# Editing a minibinder against a Chloroflexota cupin

The target is a cupin from Chloroflexota.

Target sequence: MVKIIKSAELELRPGGTVRFEGEAHGSGASFFHVRDIAGTGAARHVHPYPETWLVLAGRVRFTVGGQDSEAGPGDIVVAPAAVPHQFVSLGPAVLEMVCIHPSPRIVQEDLASGE

Starting binder: KMNIKEIIKRLREIIKNIDEESIEEAIKKLKKLVYKLPEDNPYRFYAEIILEKYEKKAKKMDDKEVKKELKKKLEELLDYVEEELKKKGGGGNV

Here is the predicted structure of the unmutated complex.
Amino acid sequence: MVKIIKSAELELRPGGTVRFEGEAHGSGASFFHVRDIAGTGAARHVHPYPETWLVLAGRVRFTVGGQDSEAGPGDIVVAPAAVPHQFVSLGPAVLEMVCIHPSPRIVQEDLASGE
Amino acid sequence: KMNIKEIIKRLREIIKNIDEESIEEAIKKLKKLVYKLPEDNPYRFYAEIILEKYEKKAKKMDDKEVKKELKKKLEELLDYVEEELKKKGGGGNV
Repeated sequence: MVKIIKSAELELRPGGTVRFEGEAHGSGASFFHVRDIAGTGAARHVHPYPETWLVLAGRVRFTVGGQDSEAGPGDIVVAPAAVPHQFVSLGPAVLEMVCIHPSPRIVQEDLASGE
Repeated sequence: KMNIKEIIKRLREIIKNIDEESIEEAIKKLKKLVYKLPEDNPYRFYAEIILEKYEKKAKKMDDKEVKKELKKKLEELLDYVEEELKKKGGGGNV
């Protein structure tokens, strides 16, 4: 039996980033569908699994394991397991990207800058 | 050498009994077990990050609060690791 979930039900804020945690929906994977305006993003954090980002629109500046870079539409970024990372939307277009977690539950440890 | 399933079992035992000892003694025991994982194992790296963070928090927070947070974070990791071990052949040593 197919399940259809309206993304608006999973928005962290109206019109914003969607959080899908697969355990609640019979799925083996989780993801964020990021919708970030310029200057907003994700603070430094880490997972015990690799995280894959598919950029759909806009541009992102990111740090993975101390390495800074940028990505744009169509780019795929892999943050390796246990490697801290962060990102920020560069603008002017809204950053849209899917951040894929290979786990039915999001496992995350938040870090301070420089941890 | 102790296999990863035995390490997980012992980690869970310390976490289950975390209220019976100081946070400093619990972290010491947890570190000893985590260091038995291979040096290139991402689960070891992740666990080390957690333990280091909560060791620092223990200097600034009440032991009971630190124990509660540390227990939650380590249980989340261990649940994930056990599920991954099941996917990779249902109990092979890794």

Every structure and binding effect described here is computed, not measured.

## I50R, Y80D and E83R

On the binder's helix 3, I50 grazes target E109. On helix 4, Y80 rests against target P48, Y49 and S103, while E83 forms a salt bridge with target R105.

From what the model says, these edits likely diminish binding sharply. No reliable pose emerges. Plausibly, aspartate cannot replace the ring at 80, and arginine at 83 repels R105.

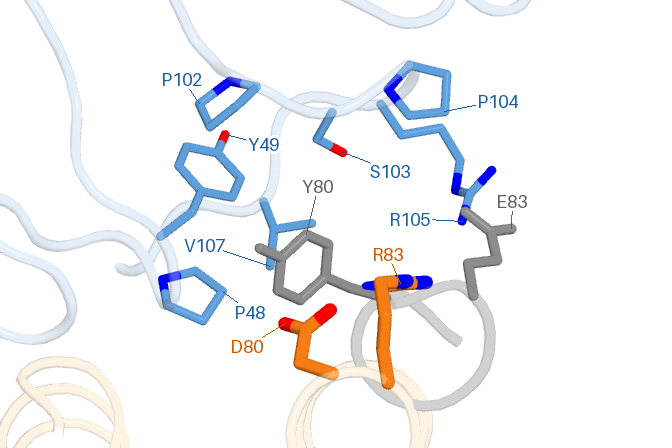
Y80D and E83R laid onto the earlier pose near target P48, Y49 and R105, with old side chains gray, new ones orange and target residues blue. Throughout, dashed lines are the polar contacts of just the one model drawn; only those that persist from model to model count as bonds in the text.

## Y54Q, E76R and D79E

The working design is still the starting binder. Its Y54, E76 and D79 only brush target E109, V107 and R105, respectively.

Carrying these edits, the binder is predicted to attach less firmly. E79 gains a salt bridge to R105, but Q54 makes no lasting contact, and R76, lying against V107, approaches target R19 and R105. Repulsion between these positive charges may outweigh the new bridge.

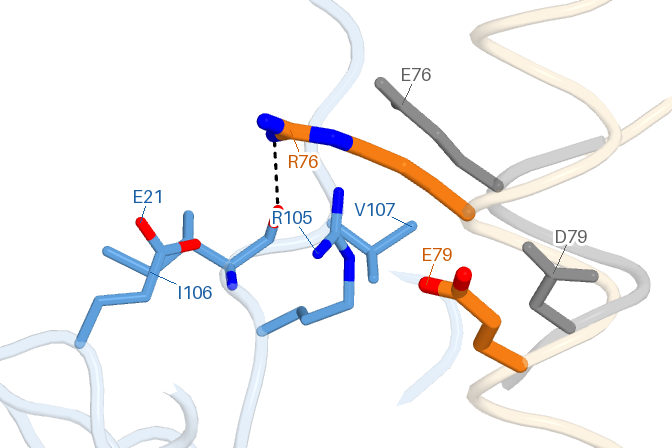
E76R and D79E beside target R105 and V107.

## K53F, Y80N and E83K

Binder K53, on helix 3, forms a salt bridge with target E109 and hydrogen-bonds to the backbone of target D110. Y80 covers the target's P48 patch, and E83 pairs with its R105.

Under these edits, the modelled interface becomes much weaker, with no dependable placement of the binder. Phenylalanine cannot make lysine's polar bonds, asparagine offers little packing surface, and lysine reverses the charge at 83. Any of these could contribute.

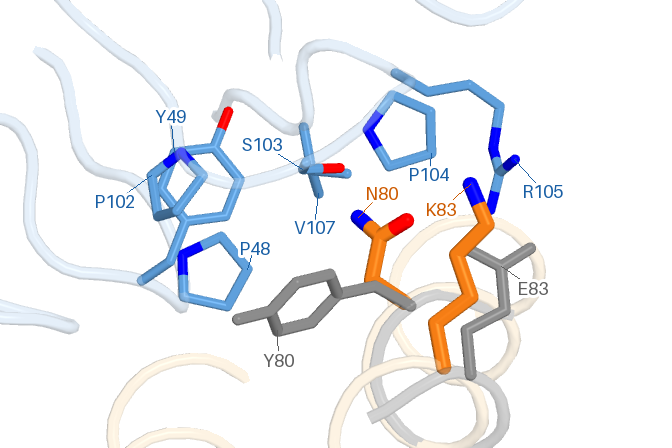
Y80N and E83K laid onto the earlier pose near target P48, Y49 and R105.

## I50L, E76D and E83K

Binder I50 and E76 sit at the fringes of target E109 and V107, and E83 bridges to target R105.

Given these edits, the mutant is expected to fall short of the working design. L50 settles against E109, and both D76 and binder D79 pair with R105, while K83 merely skims target P104. Placing lysine at 83 may be the cost, although binder K72 also ends up near the like-charged R105.

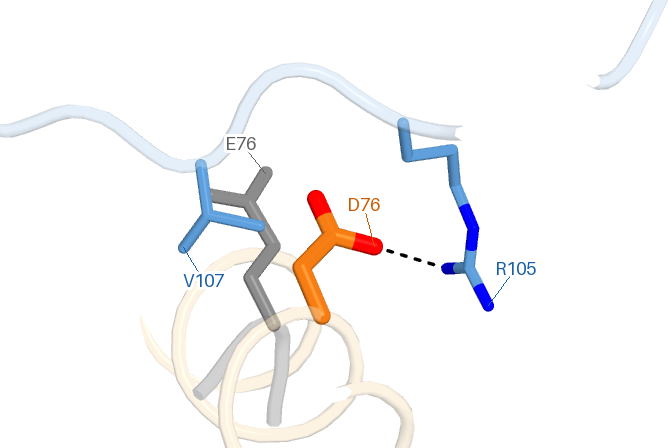
E76D next to target R105 and V107.

## K53N and E83Y

Both binder residues make salt bridges, K53 with target E109 and E83 with target R105.

The affinity prediction is a steep decline from the working design. N53 hydrogen-bonds to E109 and the target's D110 backbone, and Y83 leans on target P104. Losing both bridges together may be too much, though the new contacts look reasonable and don't readily explain so large a drop.

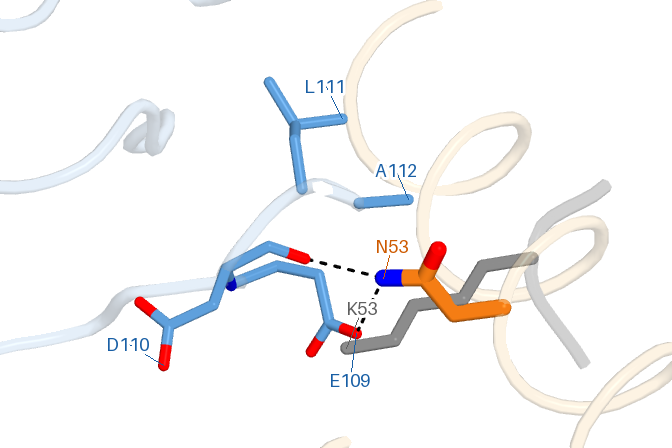
K53N beside target E109, D110 and L111.

## Y43E, I49M and E83D

On helix 3, binder Y43 lightly touches target P48 and I49 packs against target V46. Binder E83 pairs with target R105.

From what the model says, this set likely has little effect on binding, so it is not kept. E43 makes no stable contact, M49 reaches target A82 as well as V46, and D83 retains the bridge. Preserving a hydrophobe at 49 and an acid at 83 probably explains the tolerance.

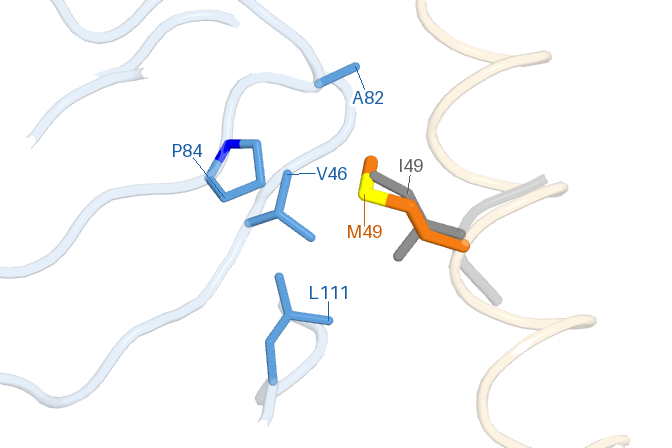
I49M near target V46 and A82.

## K73N and L77E

On helix 4, binder K73 bridges to target E109 and hydrogen-bonds to the target's Q108 backbone. L77 sits against target P48.

Carrying this pair, the binder is predicted to attach far less firmly, and its position is unresolved. Asparagine lacks lysine's reach and charge, while glutamate presumably suits the nonpolar proline ring poorly.

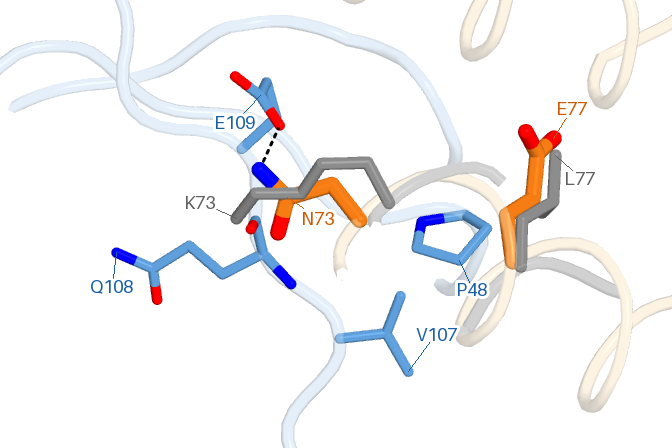
K73N and L77E with target P48, Q108 and E109.

## Y80F and E83W

Binder Y80 contacts target P48, Y49 and S103, and E83 holds its salt bridge to target R105.

Under these edits, the modelled interface becomes stronger, and this mutant is the new working design. F80 keeps the same partners without a hydroxyl. W83 gives up the bridge and spreads over target P102, S103 and P104. Aromatic rings pack well on prolines, so the broad indole may repay the lost charge pair, but neither edit is tested alone.

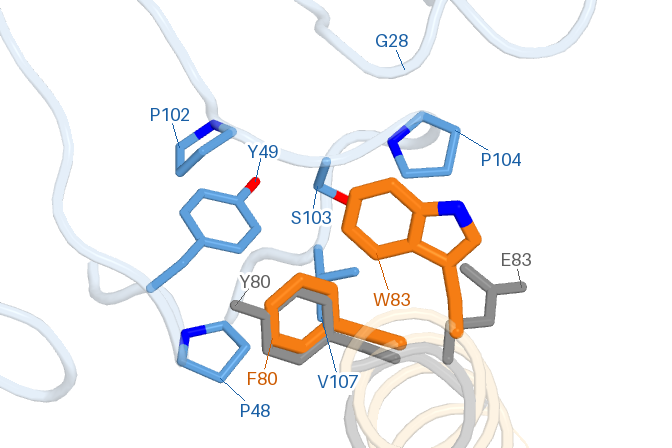
Y80F and E83W against target P48, Y49 and P102 to P104.

## F45Y, D79L and F80Y

In the working design, F45 on helix 3 touches target A82, D79 now bridges to target R105, and F80 covers the target's P48 patch.

Given these edits, the mutant is expected to bind less well than the working design. Y45 adds target V46 and P84, and Y80 keeps the same neighbors. L79 lies against target P104 and R105 but cannot form a salt bridge. That loss may matter, as may binder I49 slipping off V46.

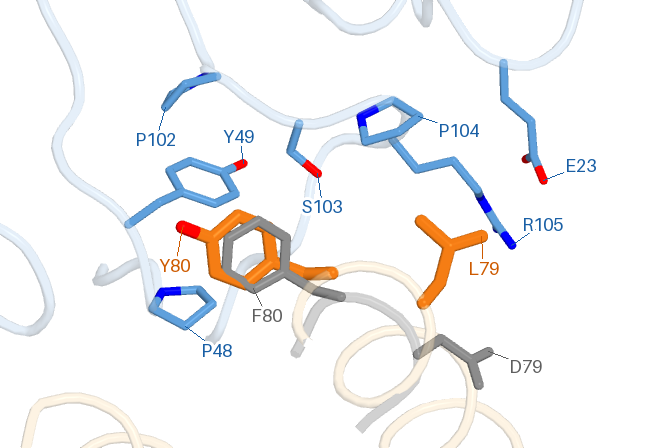
F80Y and D79L near target P48, Y49, P104 and R105.

## K56Y, K73R and L77M

Binder K56, on helix 3, has no consistent target contact. K73 engages target Q108 and E109, and L77 meets target P48.

Predicted affinity drops far below the working design's, and no trustworthy pose remains. Arginine preserves the charge and methionine stays hydrophobic, so shape may matter at 73 or 77, though Y56 cannot be ruled out.

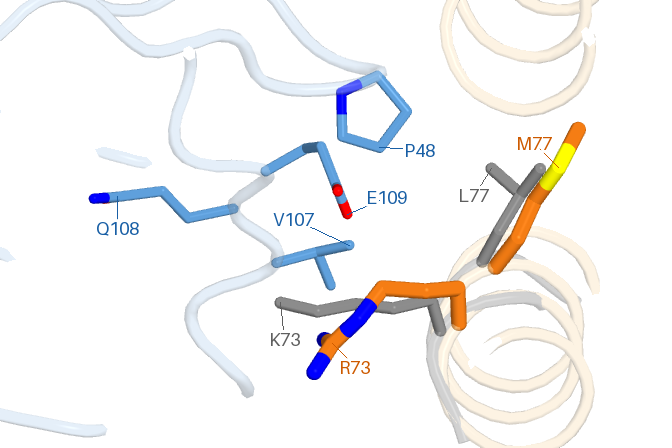
K73R and L77M with target P48, Q108 and E109.

## K53H and F80Y

Binder K53 bonds to target E109 and the D110 backbone, while F80 rests on target P48, Y49 and S103.

From what the model says, this pair likely diminishes binding greatly. Y80 keeps those contacts. H53 hydrogen-bonds to target E109 and E115 and touches L111, but loses the salt bridge and the D110 bond. Binder Y46 also loses its bond to the E109 backbone, so histidine may be unsettling the fit along this loop.

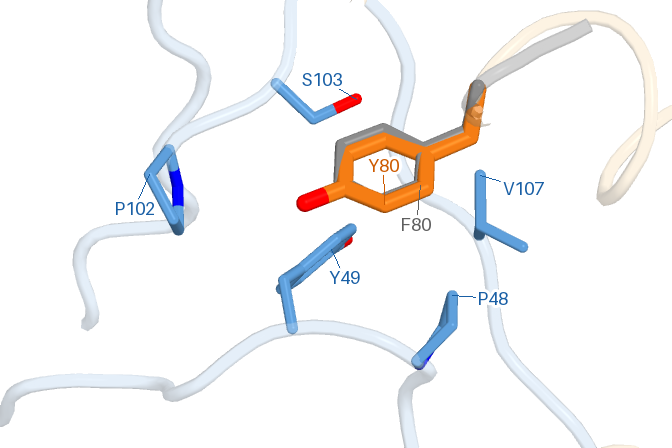
F80Y beside target P48, Y49 and S103.

## I50L, K53N and Y54K

All three binder residues face target E109. I50 and Y54 hardly reach it, whereas K53 forms a salt bridge.

Carrying these edits, the binder is predicted to attach more firmly, and all three enter the working design. L50 packs against E109. N53 hydrogen-bonds to it, keeps the target D110 backbone bond and touches target L111. K54 takes over the salt bridge, while binder K73 loses its own. That replacement charge may be why asparagine fares better here than it does with E83Y.

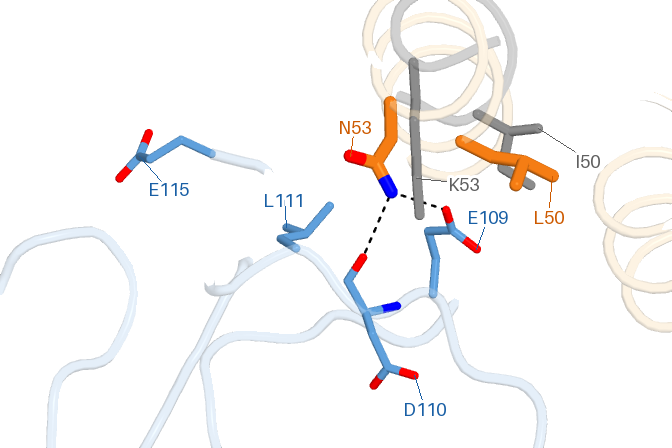
K53N and I50L near target E109, D110 and L111.

## E21L, E76D and D79N

Binder E21 lies in a loop with no regular target contact. E76 skims target R105 and V107, and D79 bridges to R105.

Under these edits, the modelled interface is neither clearly stronger nor weaker, and the working design stays. L21 remains out of contact, D76 packs on V107 and N79 lets go of R105. Binder K73 regains its bridge to target E109, which may compensate, or the R105 bridge may simply be worth little.

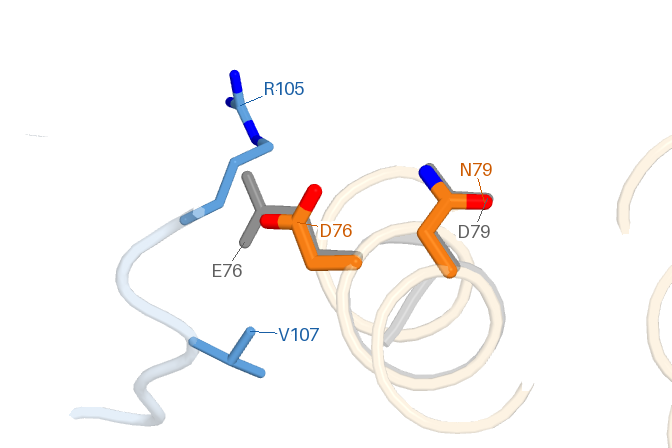
E76D and D79N beside target R105 and V107.

## I4L, L74M and E76D

Binder I4, on helix 1, and L74, on helix 4, make no sustained target contact. E76 just reaches target R105 and V107.

Given these edits, the mutant is expected to roughly equal the working design, and it is set aside. L4 and M74 stay off the target, while D76 bridges to R105 and touches V107. The extra bridge seems to buy little, perhaps because water competes for charges at the interface's edge.

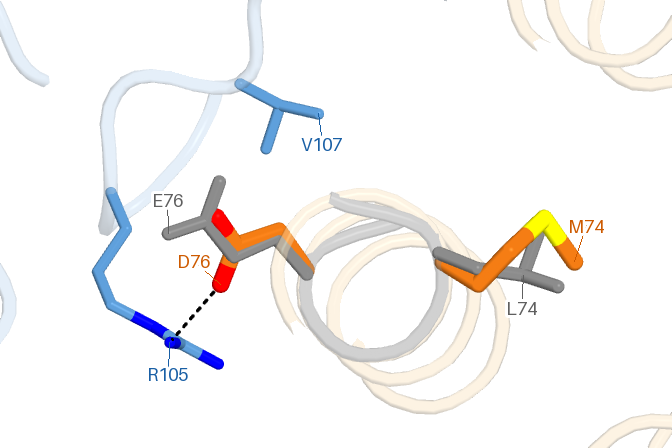
E76D and L74M, with target R105 and V107.

## F45S, E55A and L77F

Binder F45 now only grazes target A82, E55 on helix 3 has no persistent contact, and L77 packs against target P48.

The affinity prediction is an improvement, so these edits join the working design. S45 still grazes A82, A55 stays clear and F77 remains on P48. Binder I49 gains target P84, while Y46 loses target V107. An aromatic face on the proline is a plausible source of the gain, but the edits are not separated.

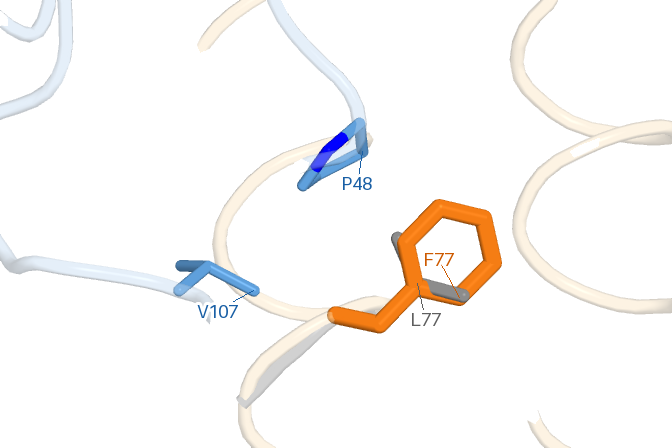
L77F near target P48 and V107.

## L50A and F77E

Binder L50 is now in slight contact with target E109, and F77 rests on target P48.

From what the model says, these edits likely diminish binding severely. A50 still touches E109. E77 leaves P48 for target V107 and brings its negative charge close to E109. Lost proline packing and repulsion are likely causes, consistent with the earlier mutant carrying L77E.

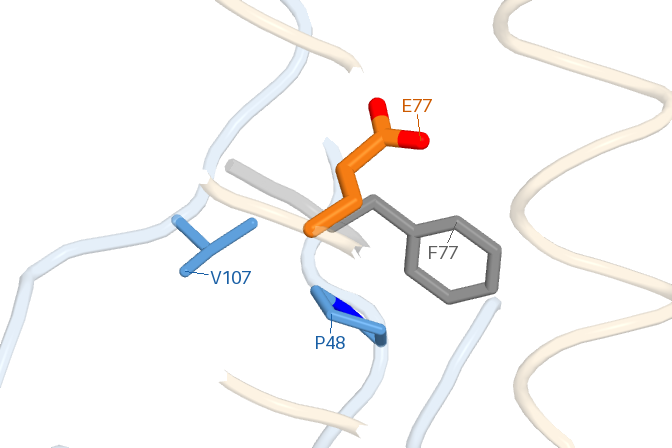
F77E near target P48 and V107.

## Y46H, N53M and E76R

Binder Y46, on helix 3, packs against target V46, H47, P48 and E109. N53 hydrogen-bonds to target E109 and the D110 backbone, and E76 brushes target V107.

Carrying these edits, the binder is predicted to attach much less firmly, with no credible pose. Histidine offers a smaller ring, methionine cannot replace asparagine's hydrogen bonds, and arginine may again repel target R105. Their shares of the loss are unknown.

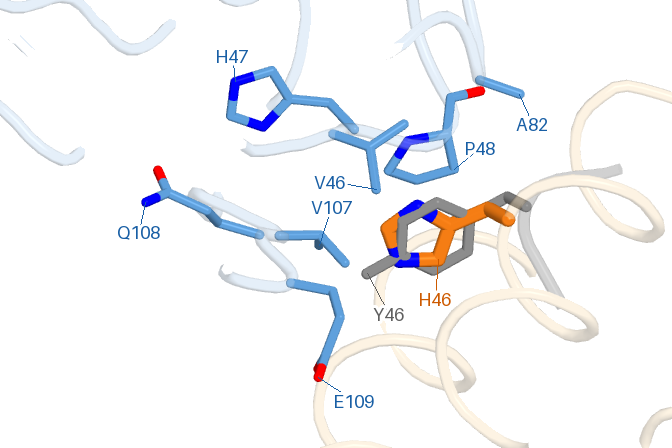
Y46H beside target V46, H47, P48 and E109.

## The best design and what the target wants

The best design carries F45S, I50L, K53N, Y54K, E55A, L77F, Y80F and E83W. It is predicted to bind far better than the starting binder, with a confidently modelled interface.

Final binder: KMNIKEIIKRLREIIKNIDEESIEEAIKKLKKLVYKLPEDNPYRSYAEILLENKAKKAKKMDDKEVKKELKKKLEEFLDFVEWELKKKGGGGNV

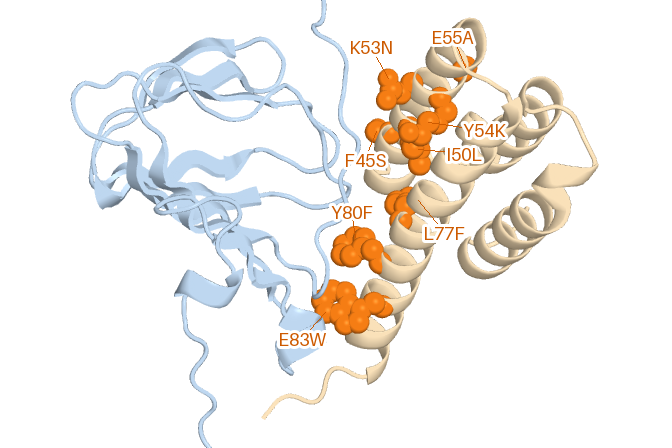
The final complex, with the target pale blue, the binder pale orange and side chains that differ from the start as orange spheres.

The predictions favor aromatic packing on the target's proline-rich loops. Binder Y46, F77 and F80 gather around target P48, and W83 covers target S103 and P104. Binder P42 meets target A81, and a hydrophobe at 49 meets target V46, P84 and L111.

Along target Q108 to D110, they favor polar partners: asparagine at binder 53 together with lysine at 54 for E109, and lysine at 73 for the Q108 backbone. Salt bridges to target R105 appear optional.

The predictions argue against acids at binder 77, small polar residues at 80, and positive charges at 76 or 83, near target R105. Every mutant replacing Y46 or K73 also fares much worse. Because edits always come in groups, these preferences are inferences from combinations.